The starting design is a 67-residue helical minibinder directed at the P2X purinoreceptor 7 intracellular domain-containing protein of Rhipicephalus sanguineus. All structures and binding outcomes here are predictions, with no experimental measurement behind them.

Target sequence: MRWCTCDHCVPSSNAEENVCCREIDEVVAKGNDDCITTHVDFPSVCLNPAVLEAAYYAFDELGVPIEGEIHKKYRFVAYRLFTKWIWRRLGRHNRVVLPACTVERIRREFPSASYVGFRHPPLED

Starting binder sequence: QSLRERFIERLEERISSFSPDDASFLRSLLDAFVEFFKNNSDISDEVILILYEIFLELIKKFRRKSQ

The binder lays its second and third helices against a mostly helical site. On its second helix, Phe25 and Leu29 meet target Tyr57, Leu29 and Phe33 cover target Ala54, and Phe36 rests against target Ser44, Asn48 and Val51. In the following loop, binder Ser44 hydrogen bonds to target Asp41. The third helix presents Val47, Ile50, Ile54 and Leu58 to a largely nonpolar strip running from target Val45 and Trp85 through Leu81 to Ala58. Beside it, binder Glu46 pairs with target Lys30, and binder Glu53 with target Lys84 and Arg88.

Each round makes substitutions in the incumbent, the best binder so far, and they are carried forward only if predicted binding improves.

## Round 1

With valine 47 to isoleucine, leucine 51 to phenylalanine and lysine 61 to leucine, the binder is predicted to bind far more weakly than the incumbent. No reliable placement emerges. Binder Val47 originally sits against target Asp41 and Val45, Leu51 grazes target Val51, and Lys61 hydrogen bonds to the target Asp60 backbone. Crowding by the larger side chains and loss of that bond are both plausible causes.

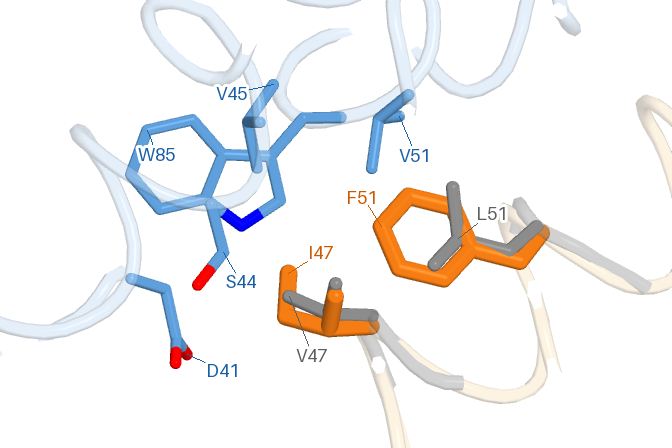
Valine 47 to isoleucine and leucine 51 to phenylalanine near target Asp41, Val45 and Val51, with old side chains gray, new ones orange and target residues blue. Throughout, dashed lines are the polar contacts of just the one model drawn; the text goes by what most predictions agree on, which may be fewer bonds.

## Round 2

With isoleucine 43 to leucine and leucine 58 to phenylalanine, predicted affinity falls. Loop residue 43 trades faint contact with target Asp41 and Ser44 for faint contact with Val51. Binder Phe58 lies against target Glu61 and Leu62, whereas leucine lay against Tyr57 and Ala58. The binder shifts and its Phe25 also leaves target Tyr57, suggesting that the ring fits poorly in leucine's place.

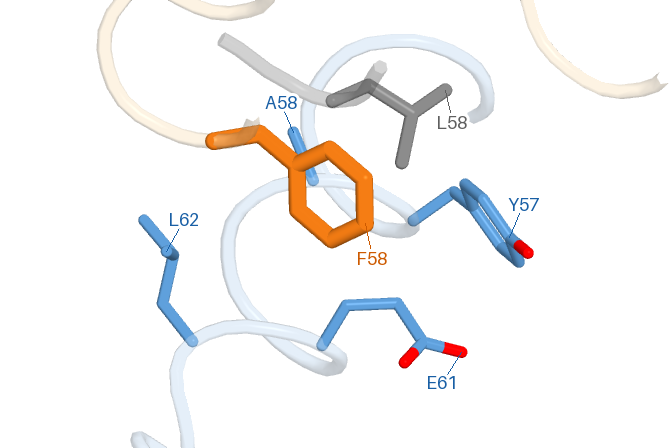
Leucine 58 to phenylalanine, with target Tyr57, Ala58, Glu61 and Leu62.

## Round 3

The complex bearing isoleucine 43 to alanine, isoleucine 54 to asparagine and lysine 61 to histidine is likely much looser than the incumbent's. Its arrangement is too uncertain to interpret. Binder Ile54 normally nestles among target Ala55, Leu81 and Lys84, where a polar amide would probably be poorly satisfied, although the trimmed loop residue and the replaced lysine may also contribute.

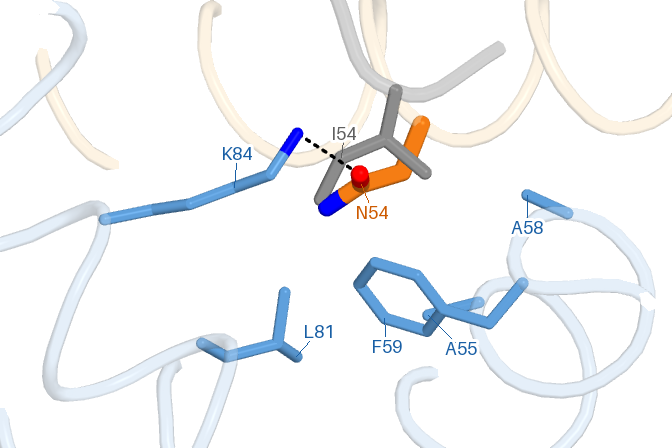
Isoleucine 54 to asparagine, with target Ala55, Leu81 and Lys84.

## Round 4

If asparagine 40 to tyrosine, isoleucine 54 to leucine and lysine 61 to tryptophan were introduced, binding would probably be compromised. Binder Tyr40 only brushes target Asn48, as asparagine did. Leu54 keeps target Ala55 and Leu81 but exchanges Lys84 for Phe59. Trp61 finds no lasting partner, so the lysine's hydrogen bond is lost without compensation, which may explain part of the decline.

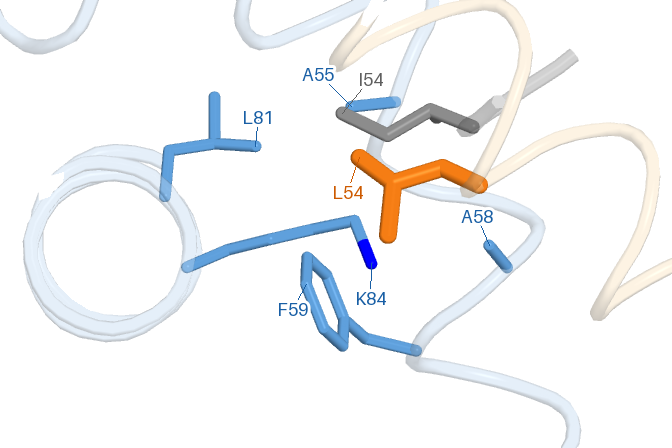
Isoleucine 54 to leucine, with target Ala55, Phe59, Leu81 and Lys84.

## Round 5

With alanine 32 to glycine and phenylalanine 36 to asparagine, predicted binding improves, and this variant becomes the incumbent. Both positions lie on the binder's second helix. Gly32 just reaches target Ala50, and Asn36 hydrogen bonds to target Asn48, which the phenyl ring could only lean against. Binder Phe33 gains target Val51, Ile43 gains target Ser44, and Val47 gains target Trp85, although binder Glu53 loses its bridge to target Arg88. Smaller side chains may let the helix settle closer, but neither substitution is tested alone.

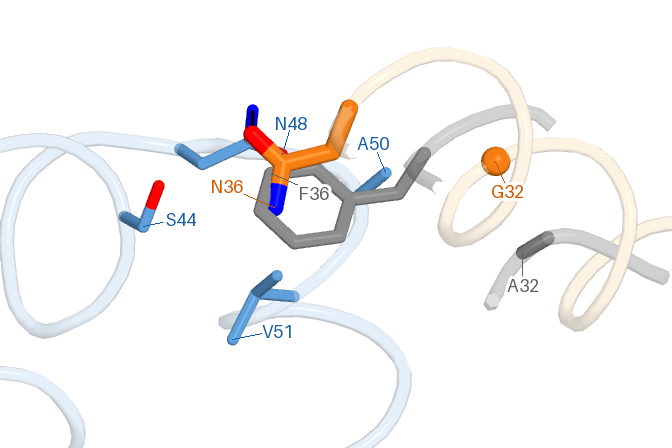
Phenylalanine 36 to asparagine and alanine 32 to glycine, with target Ser44, Asn48, Ala50 and Val51.

## Round 6

Next come phenylalanine 25 to lysine, asparagine 36 to threonine and aspartate 42 to leucine, giving a binder predicted to bind more weakly than the incumbent. Binder Lys25 leaves target Tyr57 to form a salt bridge with Glu61, Thr36 gives up target Asn48 for Val51, and Leu42 remains peripheral. The binder moves, breaking the backbone hydrogen bond from its Ser44 to target Asp41. The new charge pair apparently does not repay these losses.

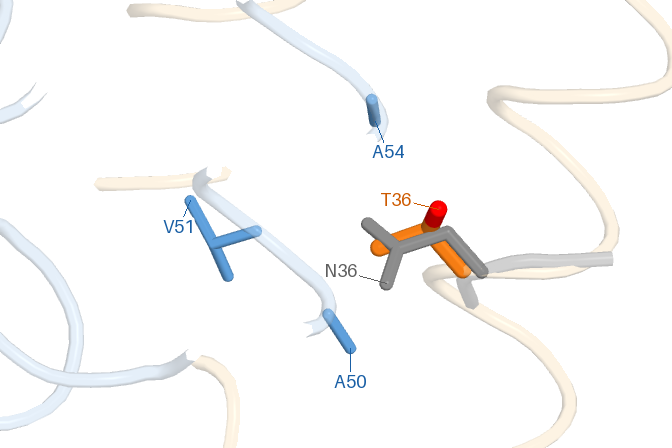
Asparagine 36 to threonine near target Ala50, Val51 and Ala54, with the old binder overlaid on the new pose.

## Round 7

With leucine 29 to isoleucine, isoleucine 43 to tyrosine and arginine 64 to methionine, computed affinity drops sharply. Locally the changes look benign: binder Ile29 engages target Ala54 and Tyr57, Tyr43 adds a hydrogen bond to target Asn48, and Met64 loses only a glancing contact with target Glu61. However, binder Val47 leaves target Val45, and the backbone bond from binder Ser44 to target Asp41 disappears. The bulky tyrosine may unseat the loop.

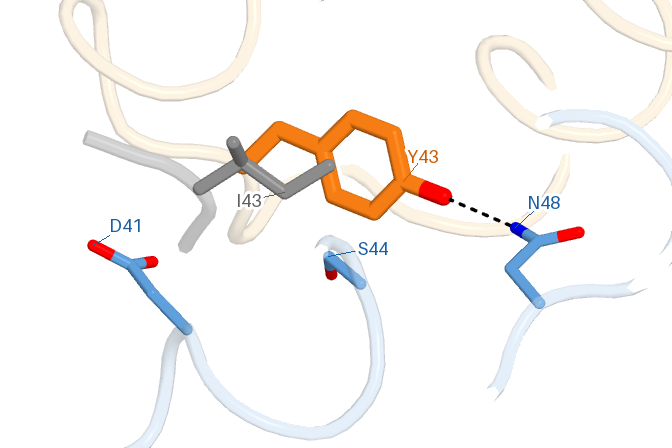
Isoleucine 43 to tyrosine, with target Asp41, Ser44 and Asn48.

## Round 8

The complex bearing glutamate 53 to lysine and lysine 61 to arginine is likely about as tight as the incumbent's, so neither is kept. Binder Lys53 forfeits the salt bridge to target Lys84. Arg61, another long hydrogen-bond donor, preserves the bond that the incumbent's lysine makes to the target Ala58 backbone. The lost bridge may be dispensable, or offset by new hydrogen bonds from binder Asn40 to target Val40 and Ser44.

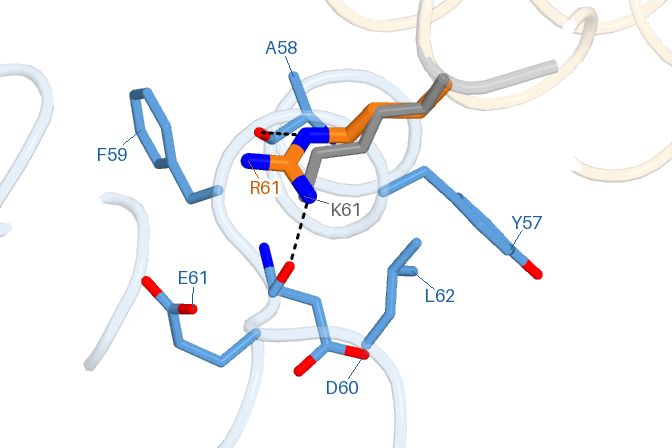
Lysine 61 to arginine, with target Tyr57, Ala58 and Asp60.

## Round 9

If serine 44 to asparagine and glutamate 46 to aspartate were made, binding would probably suffer. Binder Asn44 retains the hydrogen bonds to target Asp41. At the start of the third helix, however, the incumbent's Glu46 bridges both target Lys30 and Arg88. The shorter aspartate keeps only Lys30 and lies near the like-charged target Asp41, which suggests that reach matters as well as charge.

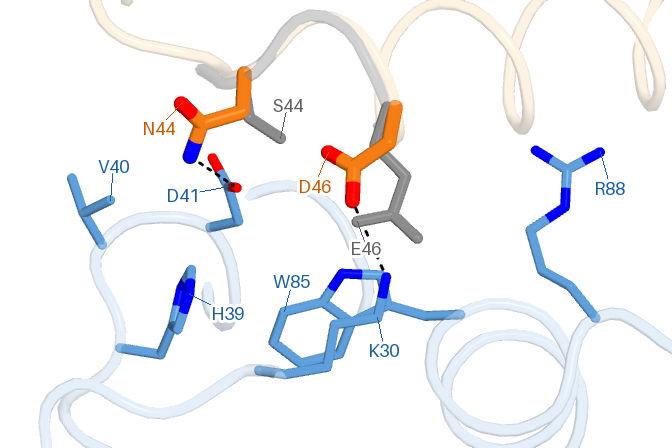
Glutamate 46 to aspartate and serine 44 to asparagine, with target Lys30, Asp41 and Arg88.

## Round 10

With aspartate 42 to glutamine and leucine 58 to isoleucine, predicted binding holds roughly steady, and the incumbent stands. Binder residue 42 stays at the fringe, near target Asp41. Ile58 covers target Tyr57 and Ala58 as leucine does, consistent with a patch that accepts a branched aliphatic side chain of this size. Gains and losses elsewhere appear to balance.

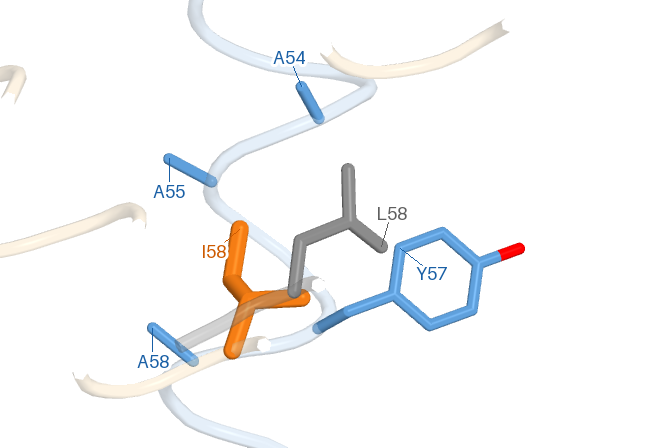
Leucine 58 to isoleucine, with target Ala54, Tyr57 and Ala58.

## Round 11

The variant with leucine 29 to isoleucine, glutamate 46 to aspartate and leucine 58 to lysine is expected to bind more weakly than the incumbent. In a displaced pose, binder Ile29 has no steady partner, Asp46 loses the salt bridges and approaches target Asp41, and Lys58 keeps target Ala58 but not Tyr57. Binder Phe25 also leaves that tyrosine, so both ends of the interface seem to loosen.

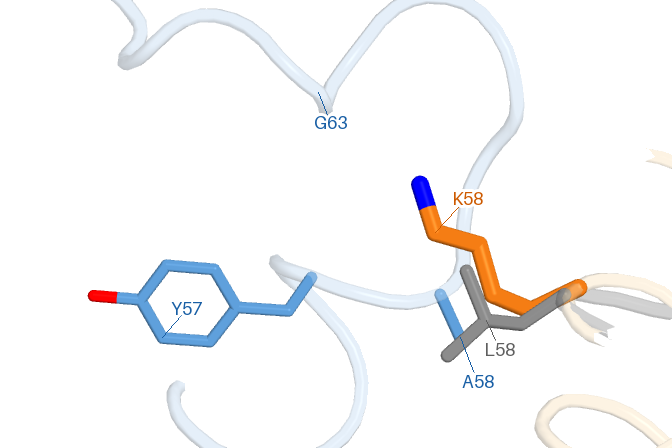
Leucine 58 to lysine near target Tyr57 and Ala58, with the old binder overlaid on the new pose.

## Round 12

With glycine 32 to methionine and leucine 58 to methionine, modelled affinity falls steeply. Binder Met32 reaches target Tyr57, whereas glycine lay by Ala50, and Met58 retains only target Ala58. The binder repositions, separating its Phe25 from target Tyr57, Phe33 from target Val51, and Asn36 from its hydrogen bond with target Asn48. A long side chain at position 32 may prevent the helix's close approach.

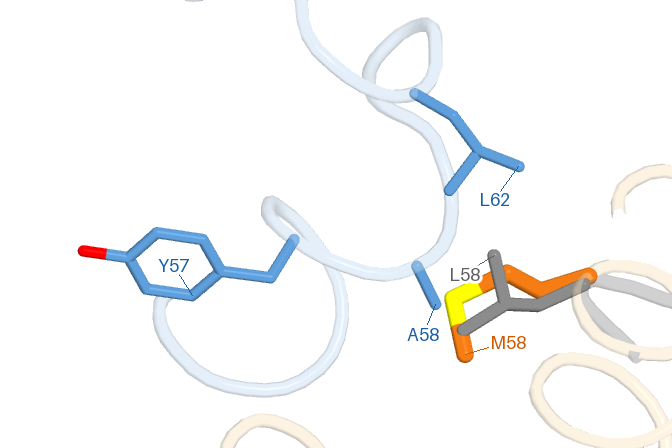
Leucine 58 to methionine near target Tyr57, Ala58 and Leu62, with the old binder overlaid on the new pose.

## Round 13

The complex bearing leucine 51 to methionine, glutamate 57 to arginine and leucine 58 to glutamate is likely far looser than the incumbent's. No dependable binding mode is found. In the incumbent, these third-helix residues contact target Val51, Tyr57 and Ala58. Placing a carboxylate against the tyrosine ring and alanine methyl is probably costly, though the other substitutions cannot be excluded as causes.

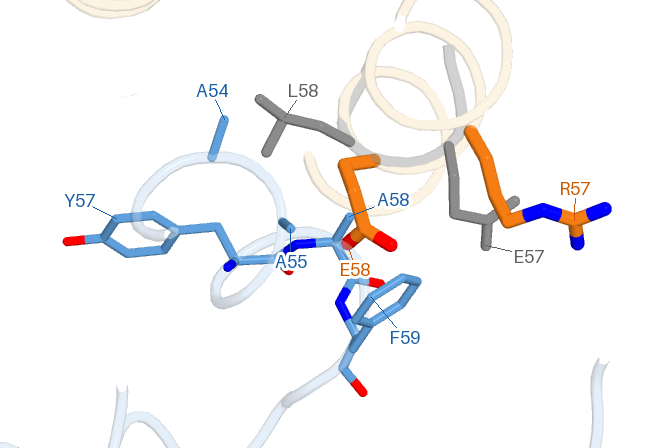
Leucine 58 to glutamate and glutamate 57 to arginine near target Tyr57 and Ala58, with the variant overlaid on the earlier design's pose.

## Round 14

If glutamate 46 to lysine, leucine 51 to asparagine and arginine 64 to lysine were introduced, binding would probably be impaired. Binder Lys46 replaces attraction to target Lys30 and Arg88 with a like charge beside Lys30. Polar Asn51 only skims target Val51, against which leucine sat firmly, and Lys64 loses a marginal contact with target Glu61. Repulsion and reduced nonpolar contact plausibly act together.

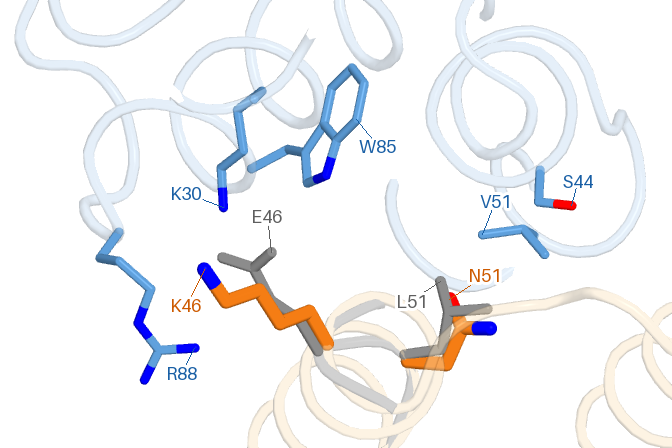
Glutamate 46 to lysine and leucine 51 to asparagine, with target Lys30, Val51 and Arg88.

## Round 15

With glycine 32 to aspartate and lysine 61 to isoleucine, predicted binding weakens greatly. Binder Asp32 brings a charge beside nonpolar target Ala50, and Ile61 still touches target Ala58 but has no side-chain donor for its backbone. Binder Asn36 also loosens from target Asn48, and Val47 from target Trp85. Either substitution could be responsible, and the modest contact changes do not fully explain so large a drop.

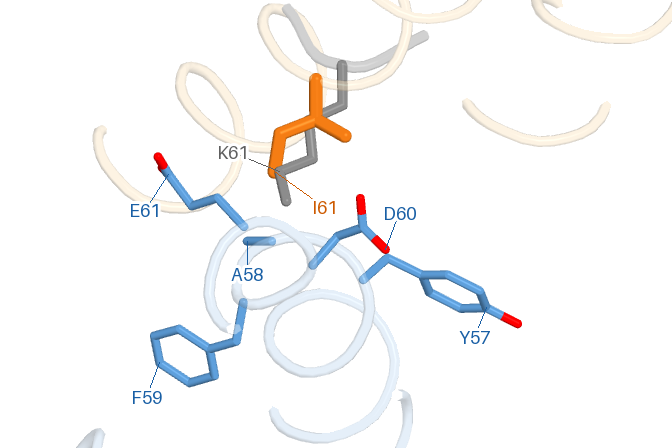
Lysine 61 to isoleucine, with target Tyr57, Ala58 and Asp60.

## Round 16

Isoleucine 43 to valine, serine 44 to alanine and valine 47 to arginine yield a binder predicted to bind much more weakly than the incumbent. It cannot be placed with confidence. Binder Val43 shortens a residue that touched target Ser44, and Ala44 removes the hydroxyl that bonded to target Asp41. Arg47 puts a long, charged side chain where valine fitted among target Asp41, Val45 and Trp85, probably overfilling that space.

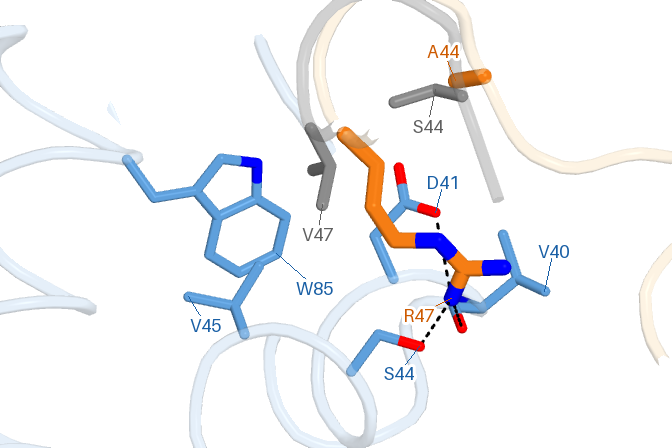
Valine 47 to arginine and serine 44 to alanine, with target Asp41, Val45 and Trp85.

## Round 17

With phenylalanine 7 to valine, leucine 29 to isoleucine and phenylalanine 33 to tyrosine, predicted affinity rises, and all are retained. Binder residue 7, on the first helix, has no steady target contact in either form. Ile29 now rests against target Glu53, which leucine only grazed, and Tyr33 keeps target Val51 while releasing Ala54. Binder Ile54 picks up that alanine and Asn40 bonds to target Ser44, but the hydrogen bonds from binder Asn36 to target Asn48 and from binder Lys61 to target Ala58 lapse. The contacts do not clearly explain the gain, and Ile29 also appeared in two unfavorable variants.

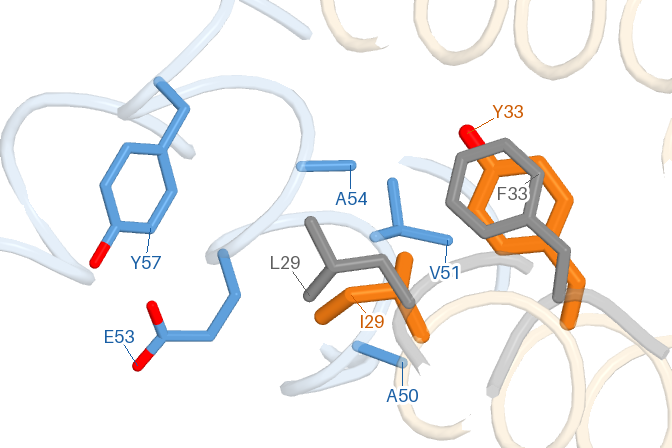
Phenylalanine 33 to tyrosine and leucine 29 to isoleucine, with target Val51, Glu53, Ala54 and Tyr57.

## The resulting design

The best design overall combines the substitutions of rounds 5 and 17: Val7, Ile29, Gly32, Tyr33 and Asn36. It is predicted to bind far better than the starting design, with a confidently modelled interface.

Final binder sequence: QSLRERVIERLEERISSFSPDDASFLRSILDGYVENFKNNSDISDEVILILYEIFLELIKKFRRKSQ

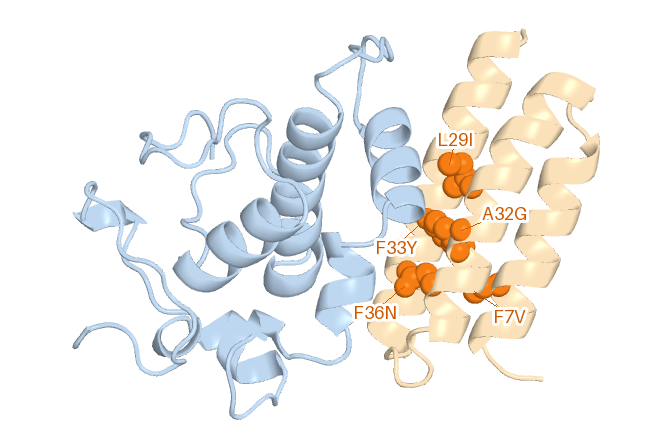
The final complex, with the target pale blue, the binder pale orange and side chains that differ from the start as orange spheres.

Because substitutions always came in groups, preferences at single positions remain inferences. The predictions favor a row of aliphatic side chains on the binder's third helix: Val47 against target Val45 and Trp85, Ile50 against Lys84 and Trp85, Leu51 against Val51, Ile54 against Ala55 and Leu81, and leucine or isoleucine at position 58 against Tyr57. Variants placing aromatic, polar, charged or methionine side chains in this row all fare worse.

On the binder's second helix, they favor aromatic residues at 25 and 33, facing target Tyr57 and Val51, glycine at 32, and asparagine at 36, which in the final model hydrogen bonds to target Ser44 and touches Asn48. Around the loop, they favor binder Ile43, a hydrogen-bonding residue at 44 for target Asp41, and a full-length glutamate at 46 between target Lys30 and Arg88. Binder position 61 does best with lysine or arginine, although its hydrogen bond is absent from the final model. The changes to avoid, by these predictions, are bulk or charge at binder position 32, a shortened or reversed charge at 46, and any disruption of the third helix's nonpolar face.